Student: The target is a SnoaL-like domain from Corynebacterium, with this sequence: MNLSPDITPEGAGSIVNNSIRFDRSLAGSVEEIFEAVYAIMVSPDGTVDFHYGDDGNATGEVLTKDVPHTLVHTWSGPGLPVSTVTWKCGEGSIRLLHEGVVGDEAVEYAVCWHLTLDRLSGDTSDVDKLYQYYGHVA

The starting binder is a nanobody: DVQLVESGGGLVQPGGSLRLSCAASESTFSRYSMAWYRQGPGEQRELVAVILPMGFIQYADSVKGRFTISRDNAKNMVYLLMSNLRPEDTAVYYCNRFRGEPWGQGTQVTVSS

This is the structural model for those sequences.
Amino acid sequence: MNLSPDITPEGAGSIVNNSIRFDRSLAGSVEEIFEAVYAIMVSPDGTVDFHYGDDGNATGEVLTKDVPHTLVHTWSGPGLPVSTVTWKCGEGSIRLLHEGVVGDEAVEYAVCWHLTLDRLSGDTSDVDKLYQYYGHVA
Amino acid sequence: DVQLVESGGGLVQPGGSLRLSCAASESTFSRYSMAWYRQGPGEQRELVAVILPMGFIQYADSVKGRFTISRDNAKNMVYLLMSNLRPEDTAVYYCNRFRGEPWGQGTQVTVSS
Repeated sequence: MNLSPDITPEGAGSIVNNSIRFDRSLAGSVEEIFEAVYAIMVSPDGTVDFHYGDDGNATGEVLTKDVPHTLVHTWSGPGLPVSTVTWKCGEGSIRLLHEGVVGDEAVEYAVCWHLTLDRLSGDTSDVDKLYQYYGHVA
Repeated sequence: DVQLVESGGGLVQPGGSLRLSCAASESTFSRYSMAWYRQGPGEQRELVAVILPMGFIQYADSVKGRFTISRDNAKNMVYLLMSNLRPEDTAVYYCNRFRGEPWGQGTQVTVSS
């Protein structure tokens, strides 16, 4: 077991001042990347759907849809403060900013966004390593 | 503070199946990753499976294809369906928030040949 060096996961984001930020490279045109983000985040009825099963506790709504560059939406749920997620798409690139993330949930959101971005790029990550990393830097 | 109660353990023959349940006392646990761990005789506690709030799942290599973790957030429940059980699966099984403390009493699973 190597406890000394913290190994930064591939594509890791940062948690700074109640915000989570990612910047990733991935294959695709700006239009393809936007379409993939929209398909993951937005249900057919136009709502943002982050439920944890059929009885999900958190939802959101689209605030800005500036195709093919920008998607802004909220994240909210019972007892949670409203927070805002901004996706910025470019040629072969994607940026995510999640603002208004307070409390212990910042690590959970960072891990979940990391895995979401991995899914978009076809990557995988070890969940234990992600929690170790984001729990350390938070 | 979340209290977690594991149940569903028992004595089973090799090749058999069991479903473990974990009841949480607090509805906010649905916002956190949940995991099953196990500790065999004379062994260290090891991660078996983890399920994240957005539906991501990872398994230990030793149980892939045989065990299934799931959660029911409306009922504050986490489950572990264990199939094709082997003697080496004998352990006390614990449910917890991933990397969480403290630990409950667990539920004993004994696979007897």

Where do they meet?

Tutor: Mostly on the target's helices, with neighboring strands and loops. Target Phe50, Trp75, Tyr109, Cys112 and Trp113 form a nonpolar patch, near Leu115, Val127 and Tyr131. The site also has acids, including Glu105, Glu108 and Asp128. Numbering runs sequentially along each chain, without an antibody scheme. All structures and outcomes here are computed predictions, untested by experiment.

Student: For the first step, report the expected outcome of tyrosine in place of binder Met54, in CDR2.

Tutor: Binding is likely impaired relative to the start. Methionine rests against target Phe50, Cys112 and Trp113, while the tyrosine variant has no reliable modelled pose. Its hydroxyl may be unwelcome in these nonpolar surroundings. Met54 stays.

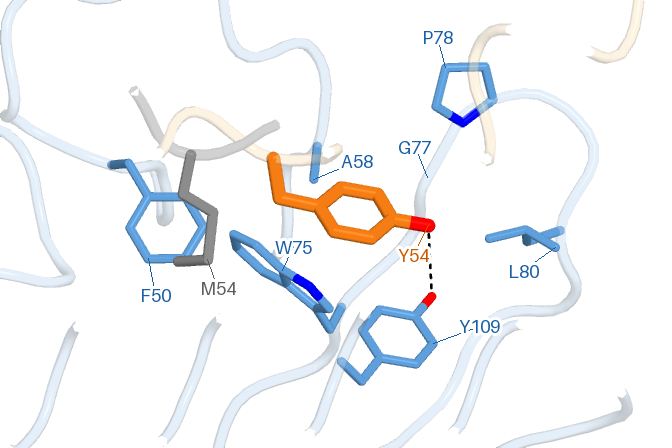
Tyrosine in place of binder Met54 near target Phe50, Trp75 and Tyr109, with the old side chain gray, the new one orange and the target's residues blue. The close-ups each come from a single predicted structure, whose polar contacts are dashed; the text follows the consensus of the predictions, so the two can differ.

Student: What's the predicted outcome of valine in place of binder Pro53, next door?

Tutor: An improvement. Proline only grazes target Glu108 and Cys112, whereas valine packs against Glu108, and binder Arg31 shifts from target Leu80 to Gly79. The branched side chain probably fills the space better. This becomes the best design so far.

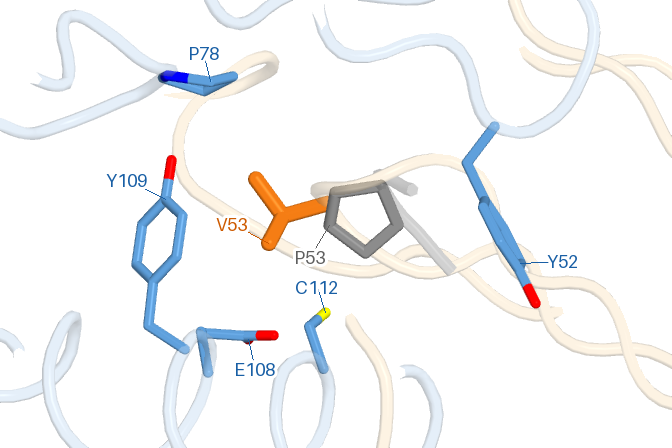
Valine in place of binder Pro53, near target Pro78, Glu108 and Cys112.

Student: How should a variant with aspartate in place of binder Ser30, lysine in place of Leu52 and tyrosine in place of Phe56 rank?

Tutor: Far below the best design so far in predicted binding, with no dependable pose. Ser30, in CDR1, only brushes target Pro78. In CDR2, Leu52 contacts target Cys112, Val127 and Tyr131, and Phe56 contacts Cys112, Leu115, Thr116 and Arg119. Burying lysine's charge could be costly, but this step cannot separate the mutations. None is kept.

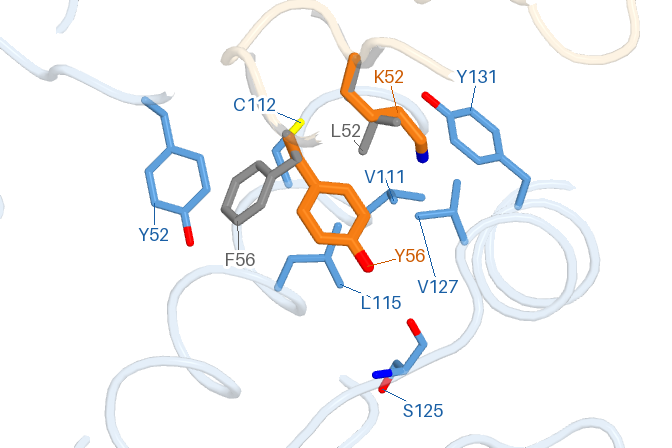
Lysine in place of binder Leu52 and tyrosine in place of Phe56, laid onto the earlier design's pose near target Cys112, Leu115, Val127 and Tyr131.

Student: Say whether valine in place of binder Ser33, in CDR1, raises predicted binding.

Tutor: It doesn't; it lowers it sharply. Serine hydrogen-bonds to target Glu108 and Tyr131, and its backbone also bonds to Glu108. The valine variant cannot be placed with confidence, plausibly because valine lacks the hydroxyl and adds bulk. Ser33 stays.

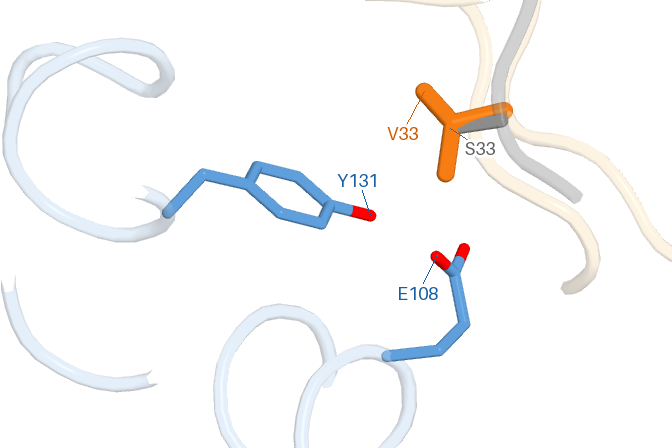
Valine in place of binder Ser33, near target Glu108 and Tyr131.

Student: Is the binder improved by phenylalanine in place of its Met54?

Tutor: It appears so in the predictions. By now methionine reaches target Phe50, Trp75, Tyr109, Cys112 and Trp113. Phenylalanine keeps these and adds target Tyr52, while binder Asn73 gains a backbone hydrogen bond to target Asp55. A nonpolar ring seems to suit this aromatic pocket. That points to the hydroxyl as tyrosine's problem, although that variant still had Pro53. Phe54 joins Val53 in the best design so far.

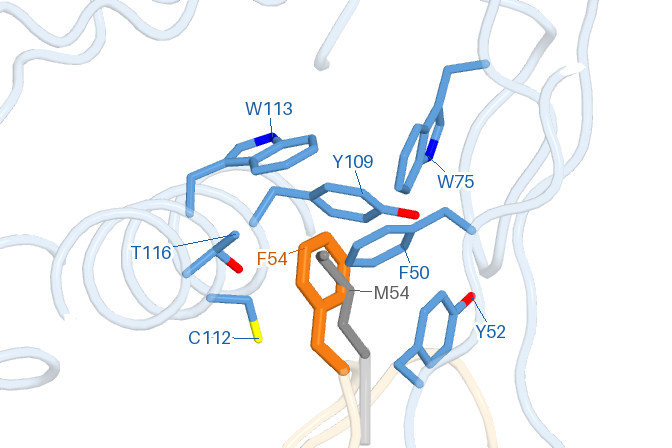
Phenylalanine in place of binder Met54, among target Phe50, Tyr52, Trp75, Tyr109 and Trp113.

Student: Do histidine in place of binder Tyr32, tyrosine in place of Leu52 and threonine in place of Glu101 together push affinity up or down?

Tutor: Down, and a long way, in the model. Position 32, in CDR1, skims target Glu108 either way, and position 101, in CDR3, has no lasting contact. Tyrosine at 52 keeps target Val127 and Tyr131 but loses Cys112. Despite some new packing elsewhere, binder Gln58 loses its hydrogen bond and packing with Val127, and the Asn73 bond goes. Crowding at 52 is a possible cause. All three are dropped.

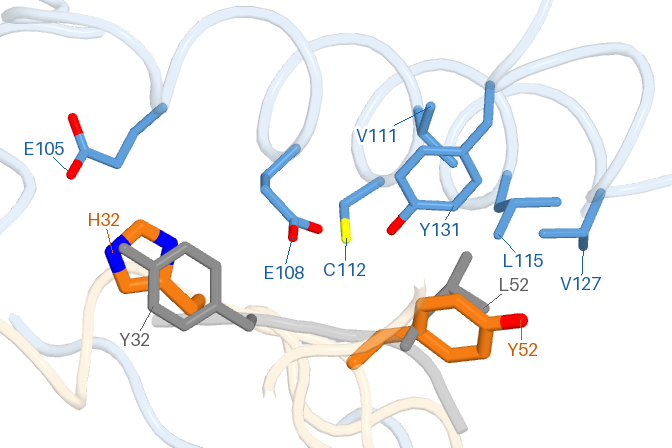
Tyrosine in place of binder Leu52 and histidine in place of Tyr32, near target Glu108, Cys112, Val127 and Tyr131.

Student: What should we expect from tyrosine in place of binder Phe56 alone?

Tutor: Binding is likely comparable to the best design so far. The ring still lies against target Cys112, Leu115, Thr116 and Arg119, and adds a hydrogen bond to Thr116. That bond may only repay the cost of taking the hydroxyl out of water. Phe56 stays.

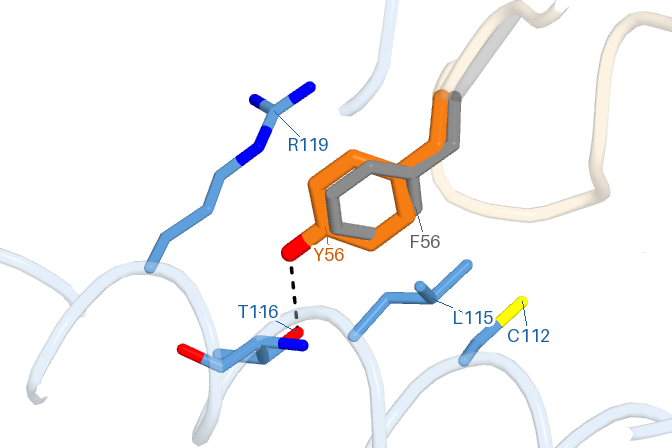
Tyrosine in place of binder Phe56, near target Cys112, Leu115, Thr116 and Arg119.

Student: What's the binding outcome of tyrosine in place of binder Leu52 by itself?

Tutor: A large predicted reduction, with no convincing pose. Leucine's space among target Cys112, Val127 and Tyr131 probably cannot take a bigger, more polar side chain. This mutation alone could account for the loss when it came with His32 and Thr101. Leu52 stays.

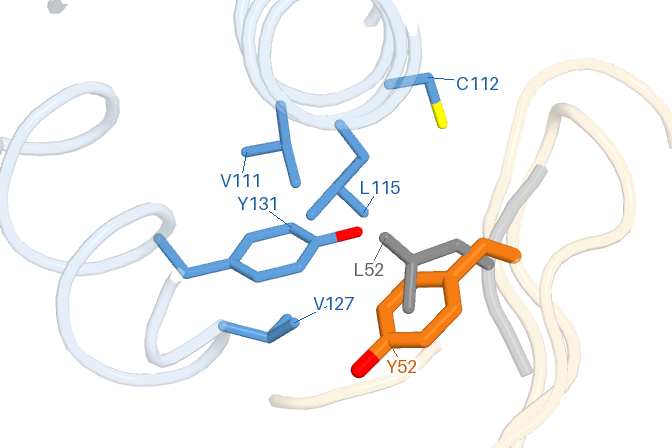
Tyrosine in place of binder Leu52, near target Cys112, Val127 and Tyr131.

Student: Where does leucine in place of binder Phe98, in CDR3, rank?

Tutor: Below the best design so far, by prediction. Phenylalanine covers target Val127, Asp128 and Tyr131, while leucine reaches only Tyr131. Binder Val50 picks up Val127, but that apparently does not compensate in this design. Phe98 stays.

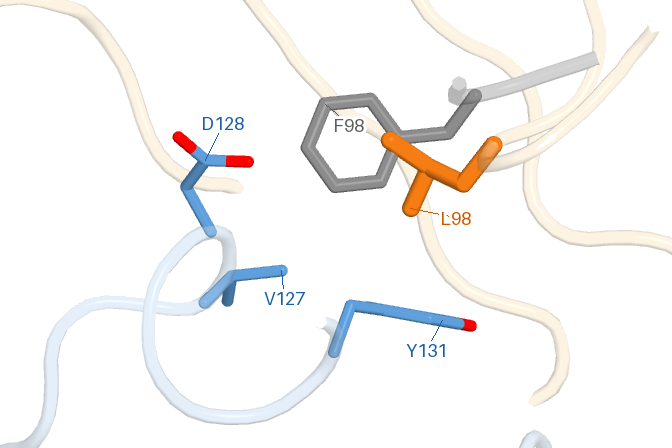
Leucine in place of binder Phe98, near target Val127, Asp128 and Tyr131.

Student: Does glutamate in place of binder Arg31, in CDR1, raise binding?

Tutor: It doesn't; predicted binding falls. Both residues touch target Gly79, but arginine's salt bridge with target Glu105 gives way to two neighboring negative charges, which probably repel. Binder Ser33 also loses its backbone bond to target Glu108. Arg31 stays.

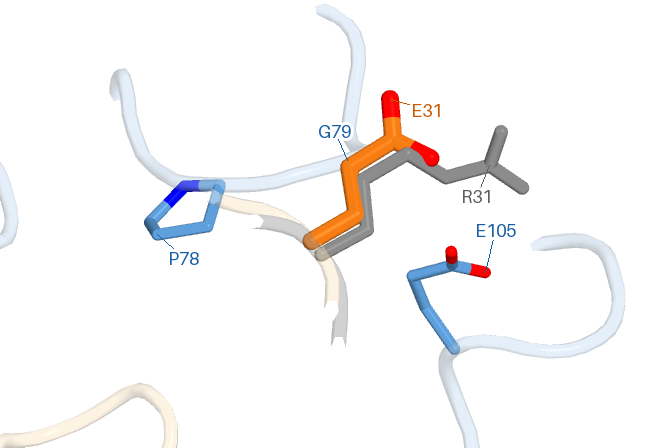
Glutamate in place of binder Arg31, near target Pro78, Gly79 and Glu105.

Student: Is the binder improved by arginine in place of its Phe98?

Tutor: It appears not; modelled binding worsens. Arginine keeps target Tyr131 and forms a salt bridge with Asp128, but gives up Val127. Meanwhile binder Arg99 loses its own bridge to Asp128, so the new charge seems merely to displace its neighbor. The Asn73 bond and the contact of binder Phe54 with target Tyr52 also disappear. The mutation is dropped.

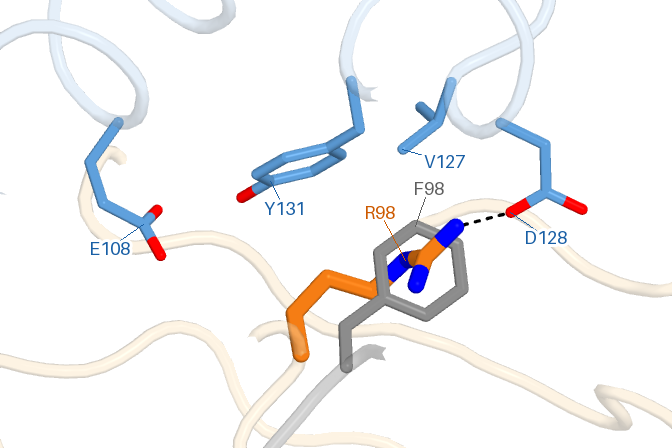
Arginine in place of binder Phe98, near target Val127, Asp128 and Tyr131.

Student: I'd welcome your opinion on whether valine in place of binder Leu52 pushes affinity up or down.

Tutor: Down, according to the prediction. Valine keeps target Cys112 and Val127 but trades Tyr131 for Leu115. Nearby packing rearranges, with binder Phe56 gaining target Tyr52 but losing Cys112 and Arg119. With valine apparently too short and tyrosine too large, Leu52 remains.

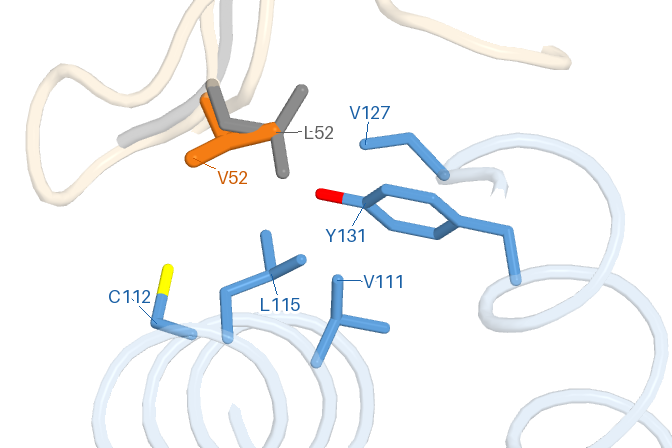
Valine in place of binder Leu52, near target Cys112, Leu115, Val127 and Tyr131.

Student: Report the expected outcome of aspartate in place of binder Ser33.

Tutor: Binding is likely much impaired. Aspartate still hydrogen-bonds to target Tyr131, but replaces serine's bonds to Glu108 with a like-charge encounter. Binder Arg97 gains salt bridges to target Asp104 and Glu108, which seem insufficient to offset this. Together with the valine result, it suggests a need for a small, neutral hydrogen-bond donor. Ser33 stays.

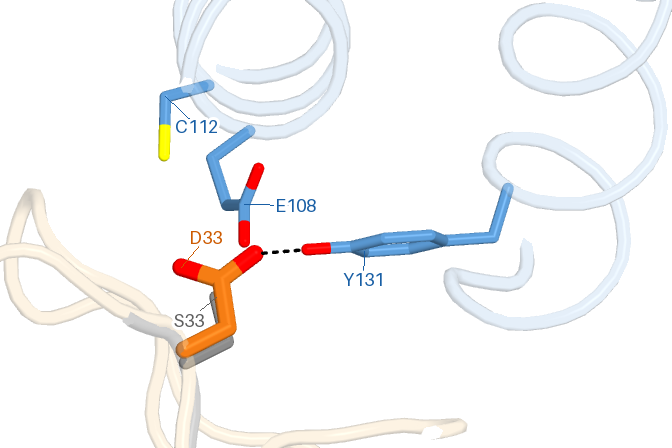
Aspartate in place of binder Ser33, near target Glu108, Cys112 and Tyr131.

Student: What's the outcome of alanine in place of binder Val53?

Tutor: A reduction in predicted binding. Valine at this point sits against target Pro78 and Glu108, while alanine makes only glancing contact with Glu108 and Cys112, much as proline did. It probably leaves the space underfilled, so Val53 is retained.

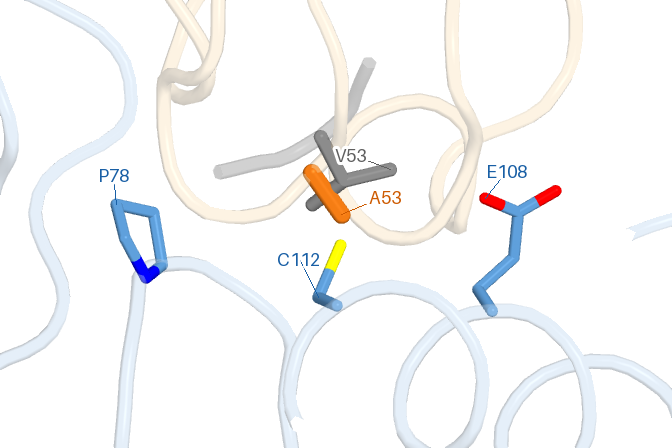
Alanine in place of binder Val53, near target Pro78, Glu108 and Cys112.

Student: How should methionine in place of binder Arg31, tyrosine in place of Phe98 and valine in place of Arg99 rank together?

Tutor: Below the best design so far, as computed. Tyrosine keeps the ring's contacts and hydrogen-bonds to the side chain and backbone of target Asp128. However, methionine touches target Gly79 and Glu105 without a salt bridge, and valine loses arginine's hold on Asp128 and Tyr131. Losing both bridges may outweigh the new bonds, though no mutation is isolated. None carries forward.

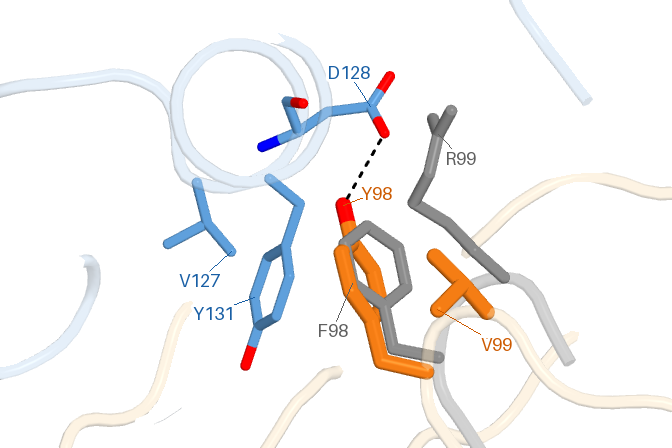
Tyrosine in place of binder Phe98 and valine in place of Arg99, near target Val127, Asp128 and Tyr131.

Student: Say whether histidine in place of binder Tyr32, methionine in place of Val53 and valine in place of Phe98 raise binding.

Tutor: They do, in the predictions, and all three are kept. Histidine settles against target Glu108, which tyrosine only grazed. Methionine keeps target Pro78 and Glu108 and extends to Tyr109 and Cys112. Valine at 98 retains only target Tyr131, but binder Val50 picks up target Val127 and binder Arg99 adds target Gln132. Fuller packing at 53 fits the earlier results, yet no single mutation can take the credit. Leucine at 98 had similar contacts and fared worse, so valine may not itself help.

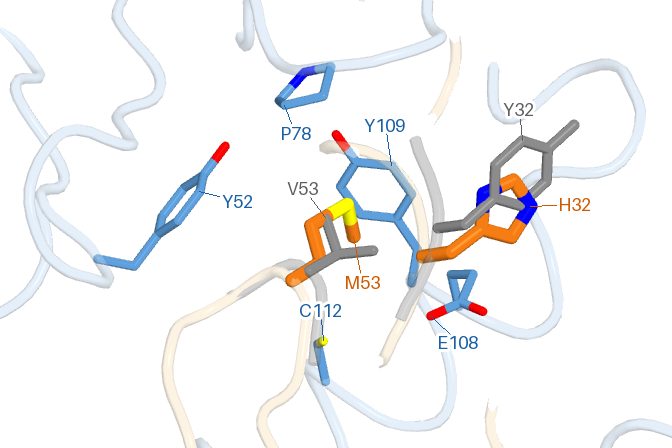
Methionine in place of binder Val53 and histidine in place of Tyr32, near target Pro78, Glu108, Tyr109 and Cys112.

Student: Which design comes out best overall?

Tutor: That last one, with His32, Met53, Phe54 and Val98. It has a confidently modelled interface and far better predicted binding than the start. Its sequence is: DVQLVESGGGLVQPGGSLRLSCAASESTFSRHSMAWYRQGPGEQRELVAVILMFGFIQYADSVKGRFTISRDNAKNMVYLLMSNLRPEDTAVYYCNRVRGEPWGQGTQVTVSS

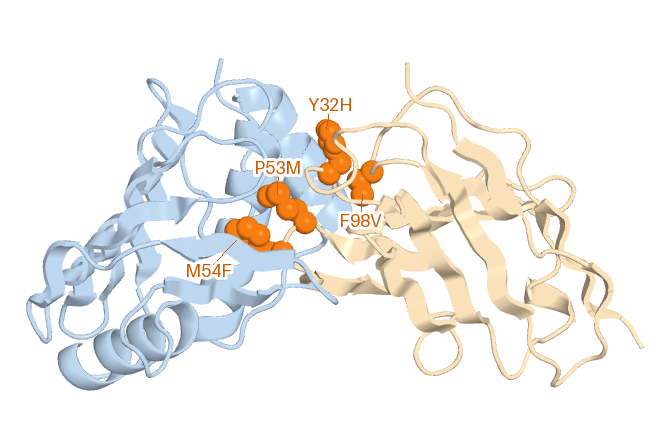
The whole final complex, with the target pale blue, the binder pale orange and the side chains that differ from the start as orange spheres.

Student: So what does this target want from a binder?

Tutor: The predictions favor a nonpolar CDR2: phenylalanine at 54 in the target's aromatic pocket, leucine at 52 against target Cys112, Val127 and Tyr131, and enough bulk at 53, from valine or methionine, to pack on target Glu108. Either phenylalanine or tyrosine serves at 56.

Around that core, they favor binder Ser33 bonding to target Glu108 and Tyr131, and arginines at 31 and 99 pairing with target Glu105 and Asp128. Binder Gln58 bonds to the target backbone at Ser125 and Val127, though it is never varied. Position 98 is less settled: phenylalanine beats leucine and arginine, while valine appears only in combination.

They disfavor acids at binder positions 31 and 33, valine at 33, tyrosine at 52 or 54, and shortening the side chain at 52 or 53.